Client: My target is a transcriptional regulator from a Desulfurococcaceae archaeon. The site mixes greasy helical side chains with acids and bases, so how does a minibinder cover the first while accommodating the second?

Target: MSSLSPLQCEKFTRELMPALRAALAITMVREYGLSVYRTAKLLDIAPAAVSNYLAERRSNKKLVRKLLEDKKYAIYVKEYSMKIIRNEIRVDEVMCFFCKLFYE

Starting binder: SEEEIAEQRQLIGAMRAFIRWAKRFLRELQREVRAYRRAAAEEESEEEAEELAEEAEEARQQAQFVRFMIRKERAEVRRAKRRLRRLQRANS

The predicted pose of the binder on its target:
């Protein structure tokens, strides 16, 4: 229980990654006021994907809500969204951080 | 350029939104600290009172981290405002 196998991490990040992209996109647009197109560029996804996330489509809604609202995760979603906007971190680096956070 | 000016304005707006959210989050954490401390003071079990006090301390430490982030972000806003003024002068 105390250690994460490579397979568990890979499977978890496949389920986590769309939810995290959705949470970051929602934060950038709804909280920070960025356009759909700027958000899509920053997250390296299509503008249609951002629009789908804002409509709560194409992602695990329960996991997205947890990332946005749970005290443990919400602060980091807000912080890393801002760091991405400032070009201080890449979105793929943020994915690695959240994988570790979920297993601690 | 006009594009650079627009980008700095958008960045300043985003950073101000982060600060607003963080201030709300800080107030919530401060309420949690008080609530846990009150619960600990009212709890008859010494072990459970200690656990509640530990929850209060965790919330307090997170509140300190949020205060640090607000201070850092305010400094970033000041820097972005200086960049904006320089861009506006160069564009006039």
């Amino acid at each position: 229980m105390s250690s994460l196998s490579p397979l568990q991490c890979e499977k978890f990040t496949r389920e986590l990654m769309p939810a995290l992209r959705a949470a970051l996109a929602i934060t950038m647009v709804r909280e920070y006021g960025l356009s759909v197109y700027r958000t899509a560029k920053l997250l390296d996804i299509a503008p249609a994907a951002v629009s789908n996330y804002l409509a709560e489509r194409r992602s695990n809604k329960k996991l997205v809500r947890k990332l946005l609202e749970d005290k443990k995760y919400a602060i980091y979603v807000k912080e890393y969204s801002m760091k991405i906007i400032r070009n201080e971190i890449r979105v793929d680096e943020v994915m690695c951080f959240f994988c570790k956070l979920f297993y601690e | 350029s006009e594009e650079e000016i627009a980008e700095q304005r958008q960045l300043i707006g985003a950073m101000r939104a982060f600060i607003r959210w963080a201030k709300r989050f800080l107030r919530e954490l401060q309420r949690e600290v008080r609530a846990y401390r009150r619960a600990a003071a009212e709890e008859e079990s010494e072990e459970e009172a200690e656990e509640l006090a530990e929850e209060a301390e965790e919330a307090r430490q997170q509140a300190q981290f949020v205060r640090f982030m607000i201070r850092k972000e305010r400094a970033e806003v000041r820097r972005a405002k200086r960049r904006l003024r320089r861009l506006q002068r160069a564009n006039s």

Consultant: We can follow that through replacements in the binder, comparing each variant with the working design, the best so far. Every structure and outcome here is a computed prediction, with no experiment behind it.

Client: What about E7A with E76Y? Glu7 grazes target Arg38, and Glu76 sits near the like-charged target Glu88.

Consultant: The variant is predicted to bind more weakly. Ala7 still grazes Arg38, while the new tyrosine lies against target Arg86 and hydrogen-bonds to Glu88. These contacts don't explain the loss.

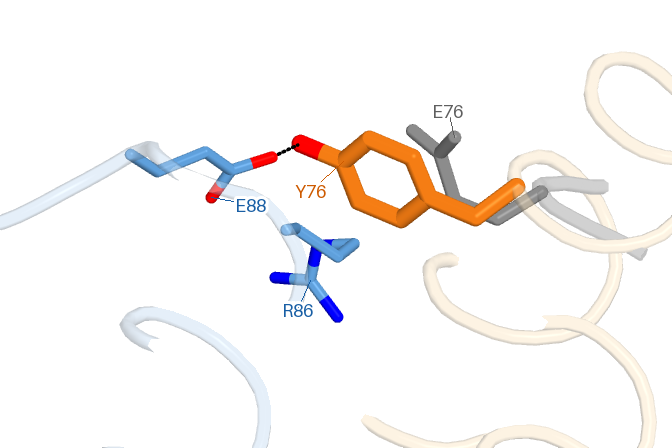
E76Y beside target Arg86 and Glu88, with the old side chain gray, the new one orange and target residues blue. In every panel, a dashed line is a polar contact in that particular model; the text counts only contacts that most of the models share.

Client: And Q10M with A14M? Gln10 touches target Leu34 and hydrogen-bonds to Arg38; Ala14 meets target Tyr32.

Consultant: Predicted binding is about the same. Both methionines reach target Ile85, and Met14 also covers Tyr32, Met82 and Arg86. Lost polar contacts, including binder Arg24's salt bridge, may offset the extra packing.

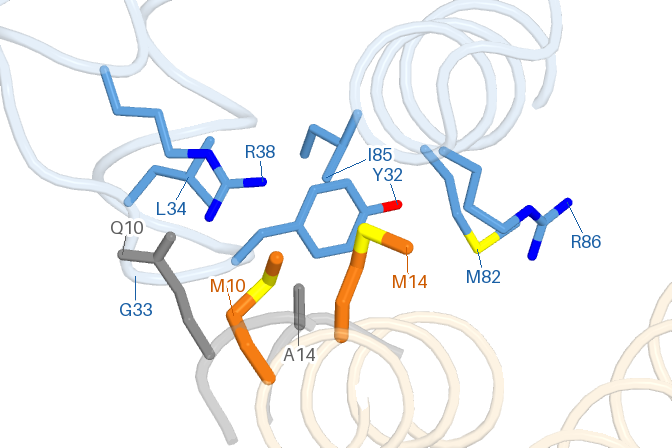
A14M and Q10M near target Tyr32, Leu34, Arg38, Met82, Ile85 and Arg86.

Client: M15I and A17E? Met15 rests on target Met82, and Ala17 on target Tyr32.

Consultant: This pair is predicted to bind far more weakly, with no reliable placement. A branched isoleucine may fit poorly, or glutamate may bring charge too near target Glu31.

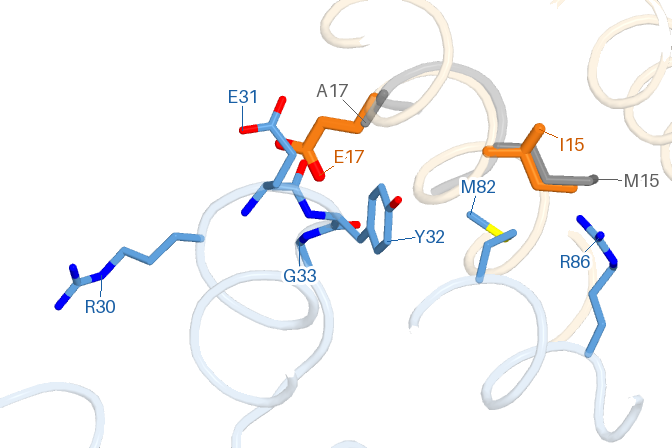
M15I and A17E laid onto the earlier pose, near target Glu31, Tyr32 and Met82.

Client: R24H with V66R? Arg24 forms a salt bridge with target Glu31, and Val66 brushes target Ile75.

Consultant: Expected affinity hardly moves. His24 makes no lasting contact, while Arg66 pairs with target Glu79, so one salt bridge perhaps replaces another.

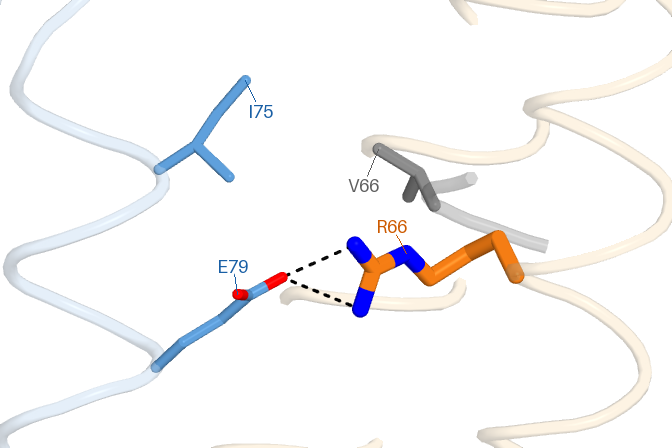
V66R beside target Ile75 and Glu79.

Client: L11K and F25L? Leu11 skims target Ile85 and Arg86, and Phe25 presses against target Lys71 and Ile75.

Consultant: Much weaker binding is predicted, and the model finds no dependable pose. Lysine may be repelled by Arg86, or leucine may underfill the ring's space.

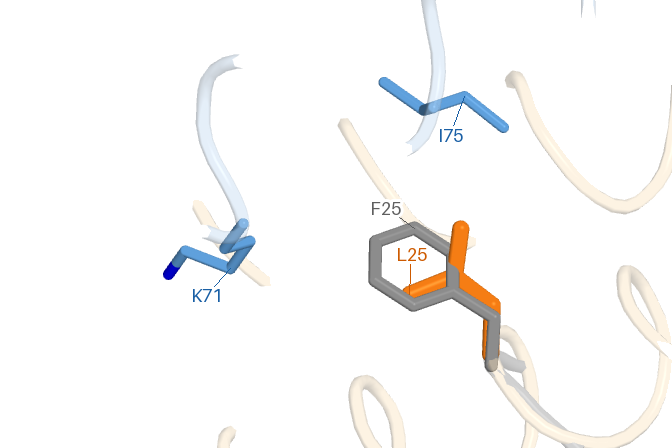
F25L laid onto the earlier pose, by target Lys71 and Ile75.

Client: R24I with F25W, changing the binder residues that meet target Glu31, Lys71 and Ile75?

Consultant: It is predicted to bind far more weakly, and its position is uncertain. Isoleucine cannot form the salt bridge, and tryptophan may be too bulky.

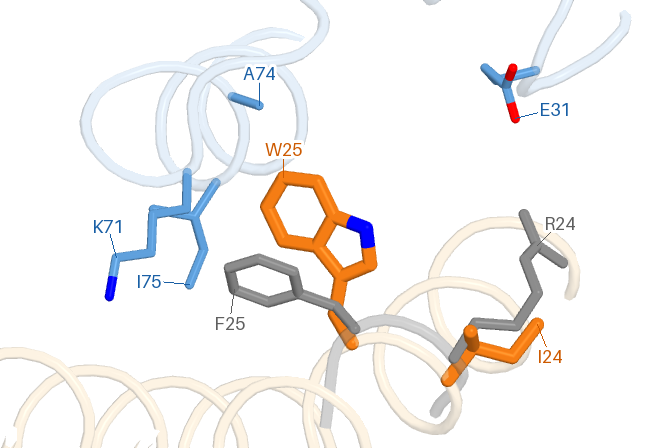
F25W and R24I near target Glu31, Lys71, Ala74 and Ile75.

Client: E7K and R24E reverse the binder's charges near target Arg38 and Glu31. What follows?

Consultant: The variant is predicted to bind much more weakly, without a trustworthy pose. Each new side chain would face its own charge, so repulsion is plausible.

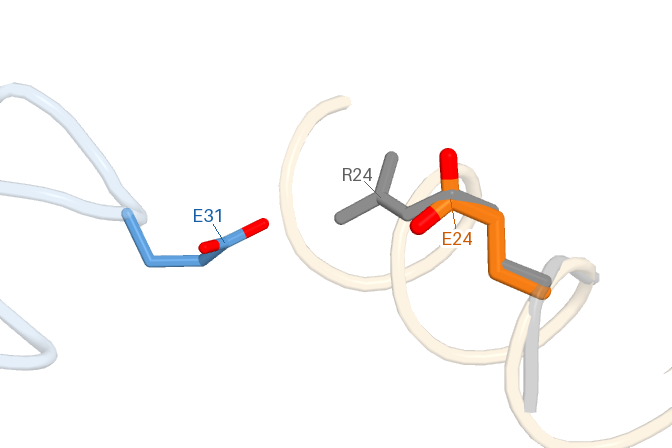
R24E laid onto the earlier pose, opposite target Glu31.

Client: M15W with Q62W? Met15 contacts target Met82, and Gln62 contacts target Lys71.

Consultant: Far weaker binding is expected. Trp15 touches target Met82 and Arg86, and Trp62 touches target Lys72, Ile75 and Tyr76, but binder Arg24 loses its bridge. The large rings may disturb the fit despite touching more.

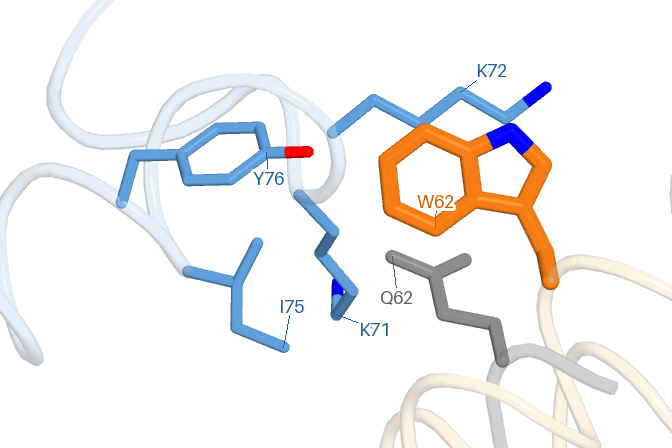
Q62W beside target Lys71, Lys72, Ile75 and Tyr76.

Client: F18Y and Q62E? Phe18 lies against target Tyr32 and Lys78, and Gln62 against Lys71.

Consultant: This one is predicted to bind more weakly. Tyr18 keeps both neighbors and adds target Met82, while Glu62 only brushes Lys71. Burying a hydroxyl or loosening the Lys71 contact could be the cost.

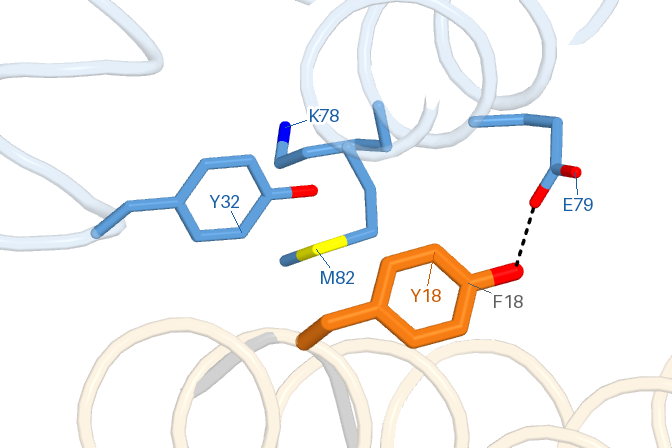
F18Y among target Tyr32, Lys78, Glu79 and Met82.

Client: F18E with F25W, replacing the rings that cover target Tyr32, Lys78, Lys71 and Ile75?

Consultant: The pair is predicted to bind far more weakly, and no convincing complex emerges. Burying an acid is probably costly, and tryptophan may again crowd its site.

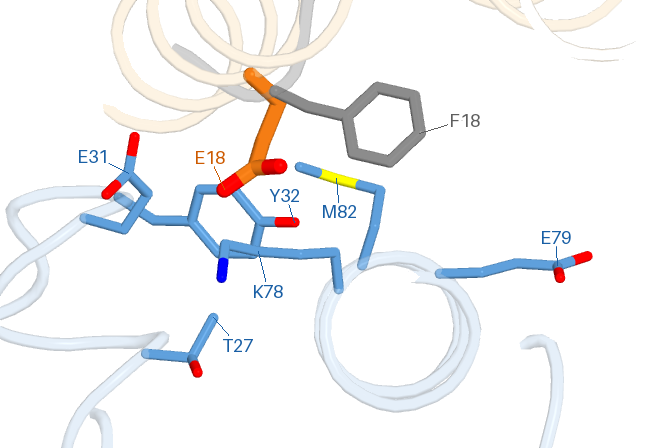
F18E laid onto the earlier pose, near target Tyr32, Lys78, Glu79 and Met82.

Client: E7A with Q10N? Both old residues reach target Arg38, and Gln10 also meets Leu34.

Consultant: Predicted affinity is roughly unchanged. Neither new residue holds a contact, suggesting those links are dispensable, although the binder adopts a different pose, which clouds the comparison.

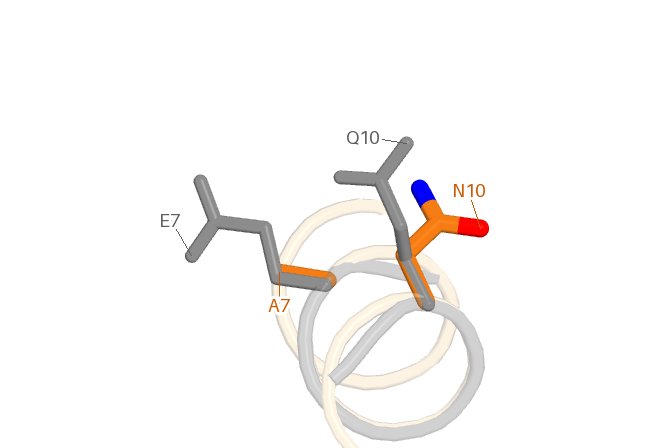
Q10N and E7A with the old binder laid onto the new pose, and no target residue close enough to draw.

Client: E32D and Q62L? Glu32 forms a salt bridge with target Lys71, which Gln62 also touches.

Consultant: This variant is predicted to bind more tightly and becomes the working design. Asp32 keeps the bridge, and Leu62 lightly touches target Lys71 and Ile75. A shorter acid may move less, and leucine may suit the greasy surroundings, but their effects can't be separated.

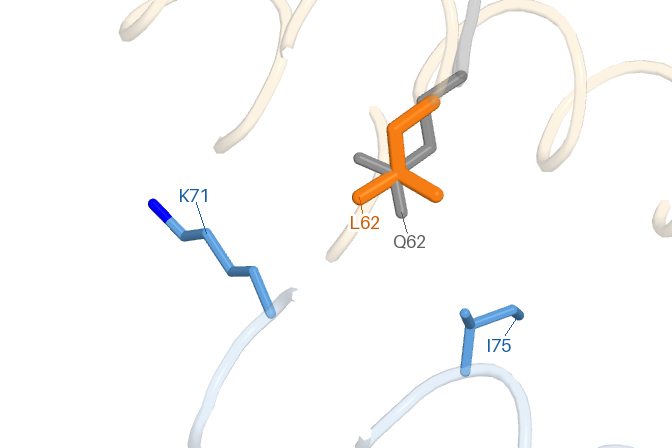
Q62L beside target Lys71 and Ile75.

Client: E28R with Y36D? Glu28 grazes target Lys71, and Tyr36 has no regular partner.

Consultant: Tighter binding is predicted, so both carry forward. Arg28 hydrogen-bonds to the backbone of target Glu69, binder Leu29 settles against Lys71, and Asp36 stays free. Arginine's long reach may help, though the pair is judged together.

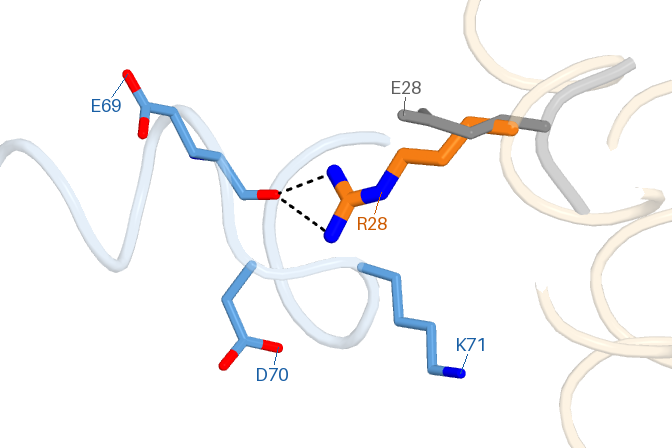
E28R near target Glu69, Asp70 and Lys71.

Client: F18L and D32S? Phe18 now touches target Tyr32, Ile75 and Lys78, and Asp32 pairs with Lys71.

Consultant: Modelled binding stays about level, so neither is kept. Leu18 trades Ile75 for target Met82, and Ser32 just skims Lys71. Apparently another nonpolar residue can serve at 18, and this salt bridge is not essential.

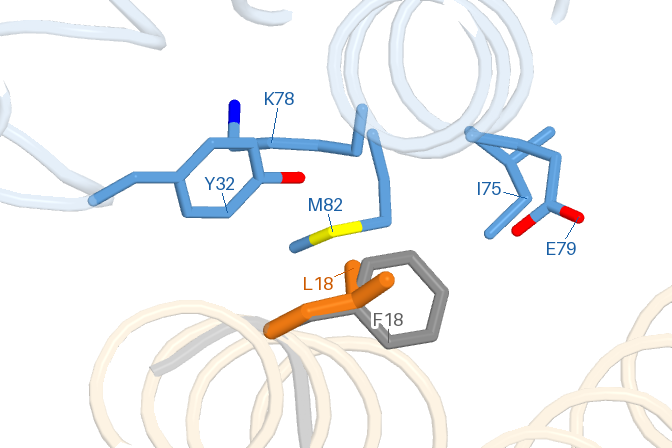
F18L among target Tyr32, Ile75, Lys78, Glu79 and Met82.

Client: F65Y with M69L? Phe65 rests on target Ile75, and Met69 on target Glu79.

Consultant: It is predicted to bind more tightly and becomes the working design. Tyr65 lies against target Tyr76 and hydrogen-bonds to Glu79, while Leu69 covers Ile75 and Glu79. Together they probably satisfy the acid while keeping the greasy patch covered.

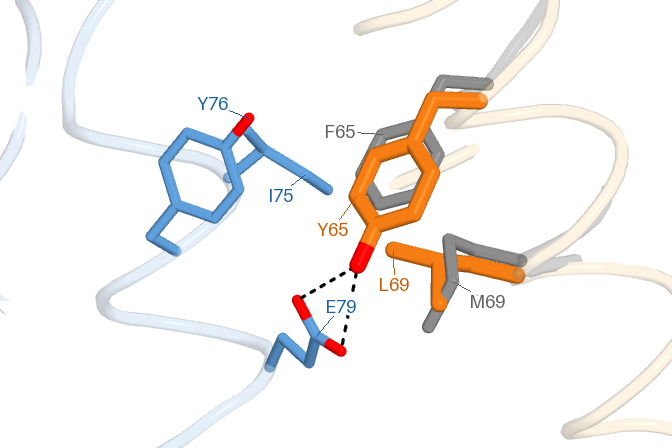
F65Y and M69L beside target Ile75, Tyr76 and Glu79.

Client: Q10R and D32Y? Gln10 touches target Leu34, and Asp32 still bridges to Lys71.

Consultant: Little change in affinity is expected. Arg10 finds no stable partner, and the new tyrosine leans on Lys71, where packing may substitute for charge pairing.

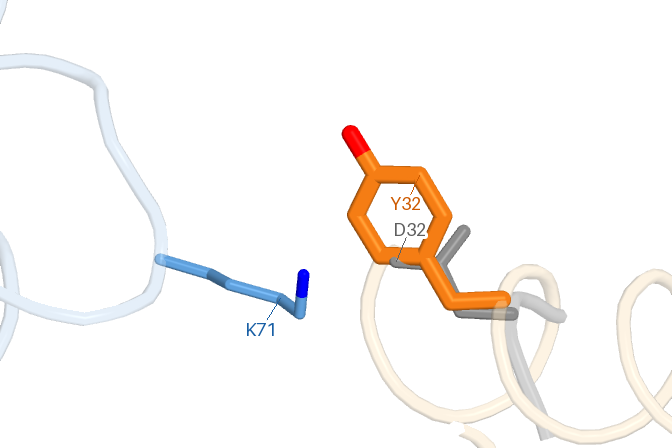
D32Y beside target Lys71.

Client: Q10E with K72N? Gln10 meets target Leu34, and binder Lys72 sits near the like-charged target Arg86.

Consultant: Predicted binding holds about steady. Glu10 keeps Leu34 and gains a salt bridge to target Arg38, while Asn72 touches nothing consistently. Water may screen these charges enough that they matter little.

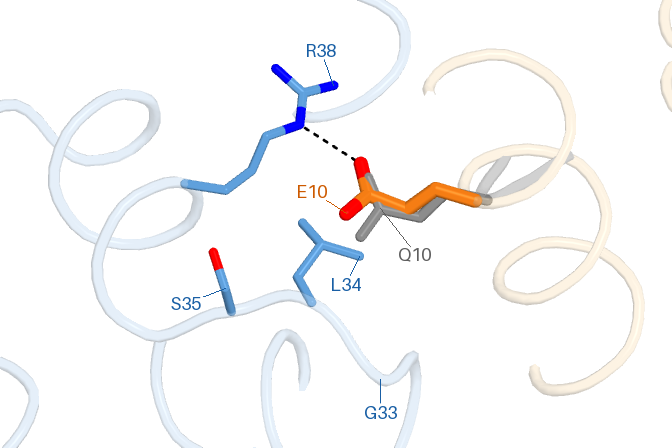
Q10E near target Gly33, Leu34, Ser35 and Arg38.

Client: And Q10V with K72R, at those positions by target Leu34 and Arg86?

Consultant: It is predicted to bind about as tightly. Val10 keeps Leu34, and Arg72 pairs with target Glu79 but nears target Lys83 and Arg86, so attraction and repulsion may cancel.

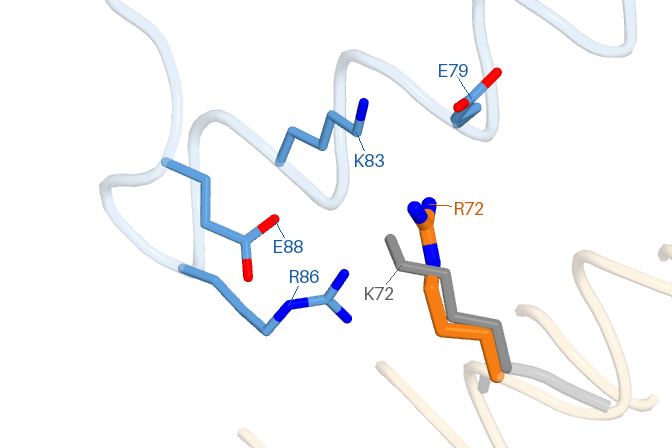
K72R among target Glu79, Lys83, Arg86 and Glu88.

Client: Which design comes out best overall?

Consultant: The one carrying E28R, E32D, Y36D, Q62L, F65Y and M69L. It is predicted to bind far more tightly than the start, with a confidently modelled interface.

Final binder: SEEEIAEQRQLIGAMRAFIRWAKRFLRRLQRDVRADRRAAAEEESEEEAEELAEEAEEARQLAQYVRFLIRKERAEVRRAKRRLRRLQRANS

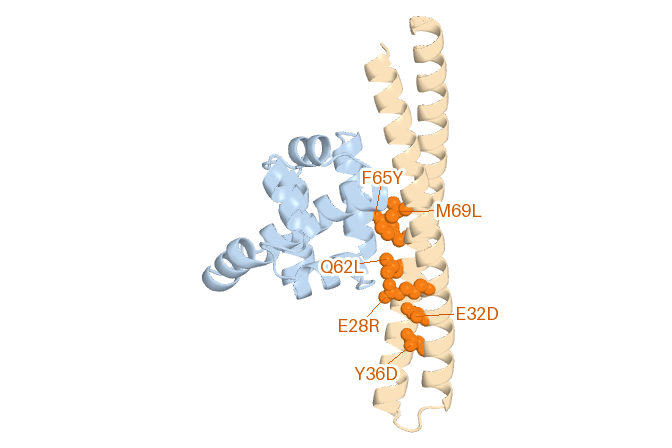
The final complex, with the target pale blue, the binder pale orange and changed side chains as orange spheres.

Client: So what does this target want?

Consultant: The predictions favor a nonpolar core, with binder Met15, Phe18, Trp21 and Phe25 covering target Tyr32, Ile75, Met82 and the stems of Lys71 and Lys78. Leucine is tolerated at 18, and Trp21 is never varied. Beside the core, they favor leucines at 62 and 69, with polar groups that reach a partner: Tyr65 to target Glu79, Arg28 to the target Glu69 backbone, Arg24 to target Glu31 and Asp32 to target Lys71. Binder positions 10, 32 and 72 accept varied side chains.

They disfavor resizing or reshaping binder residues 15 and 25, putting polar groups at 18, and placing acids at 17 or 24, near target Glu31. Since every replacement comes in a pair, these preferences remain inferences.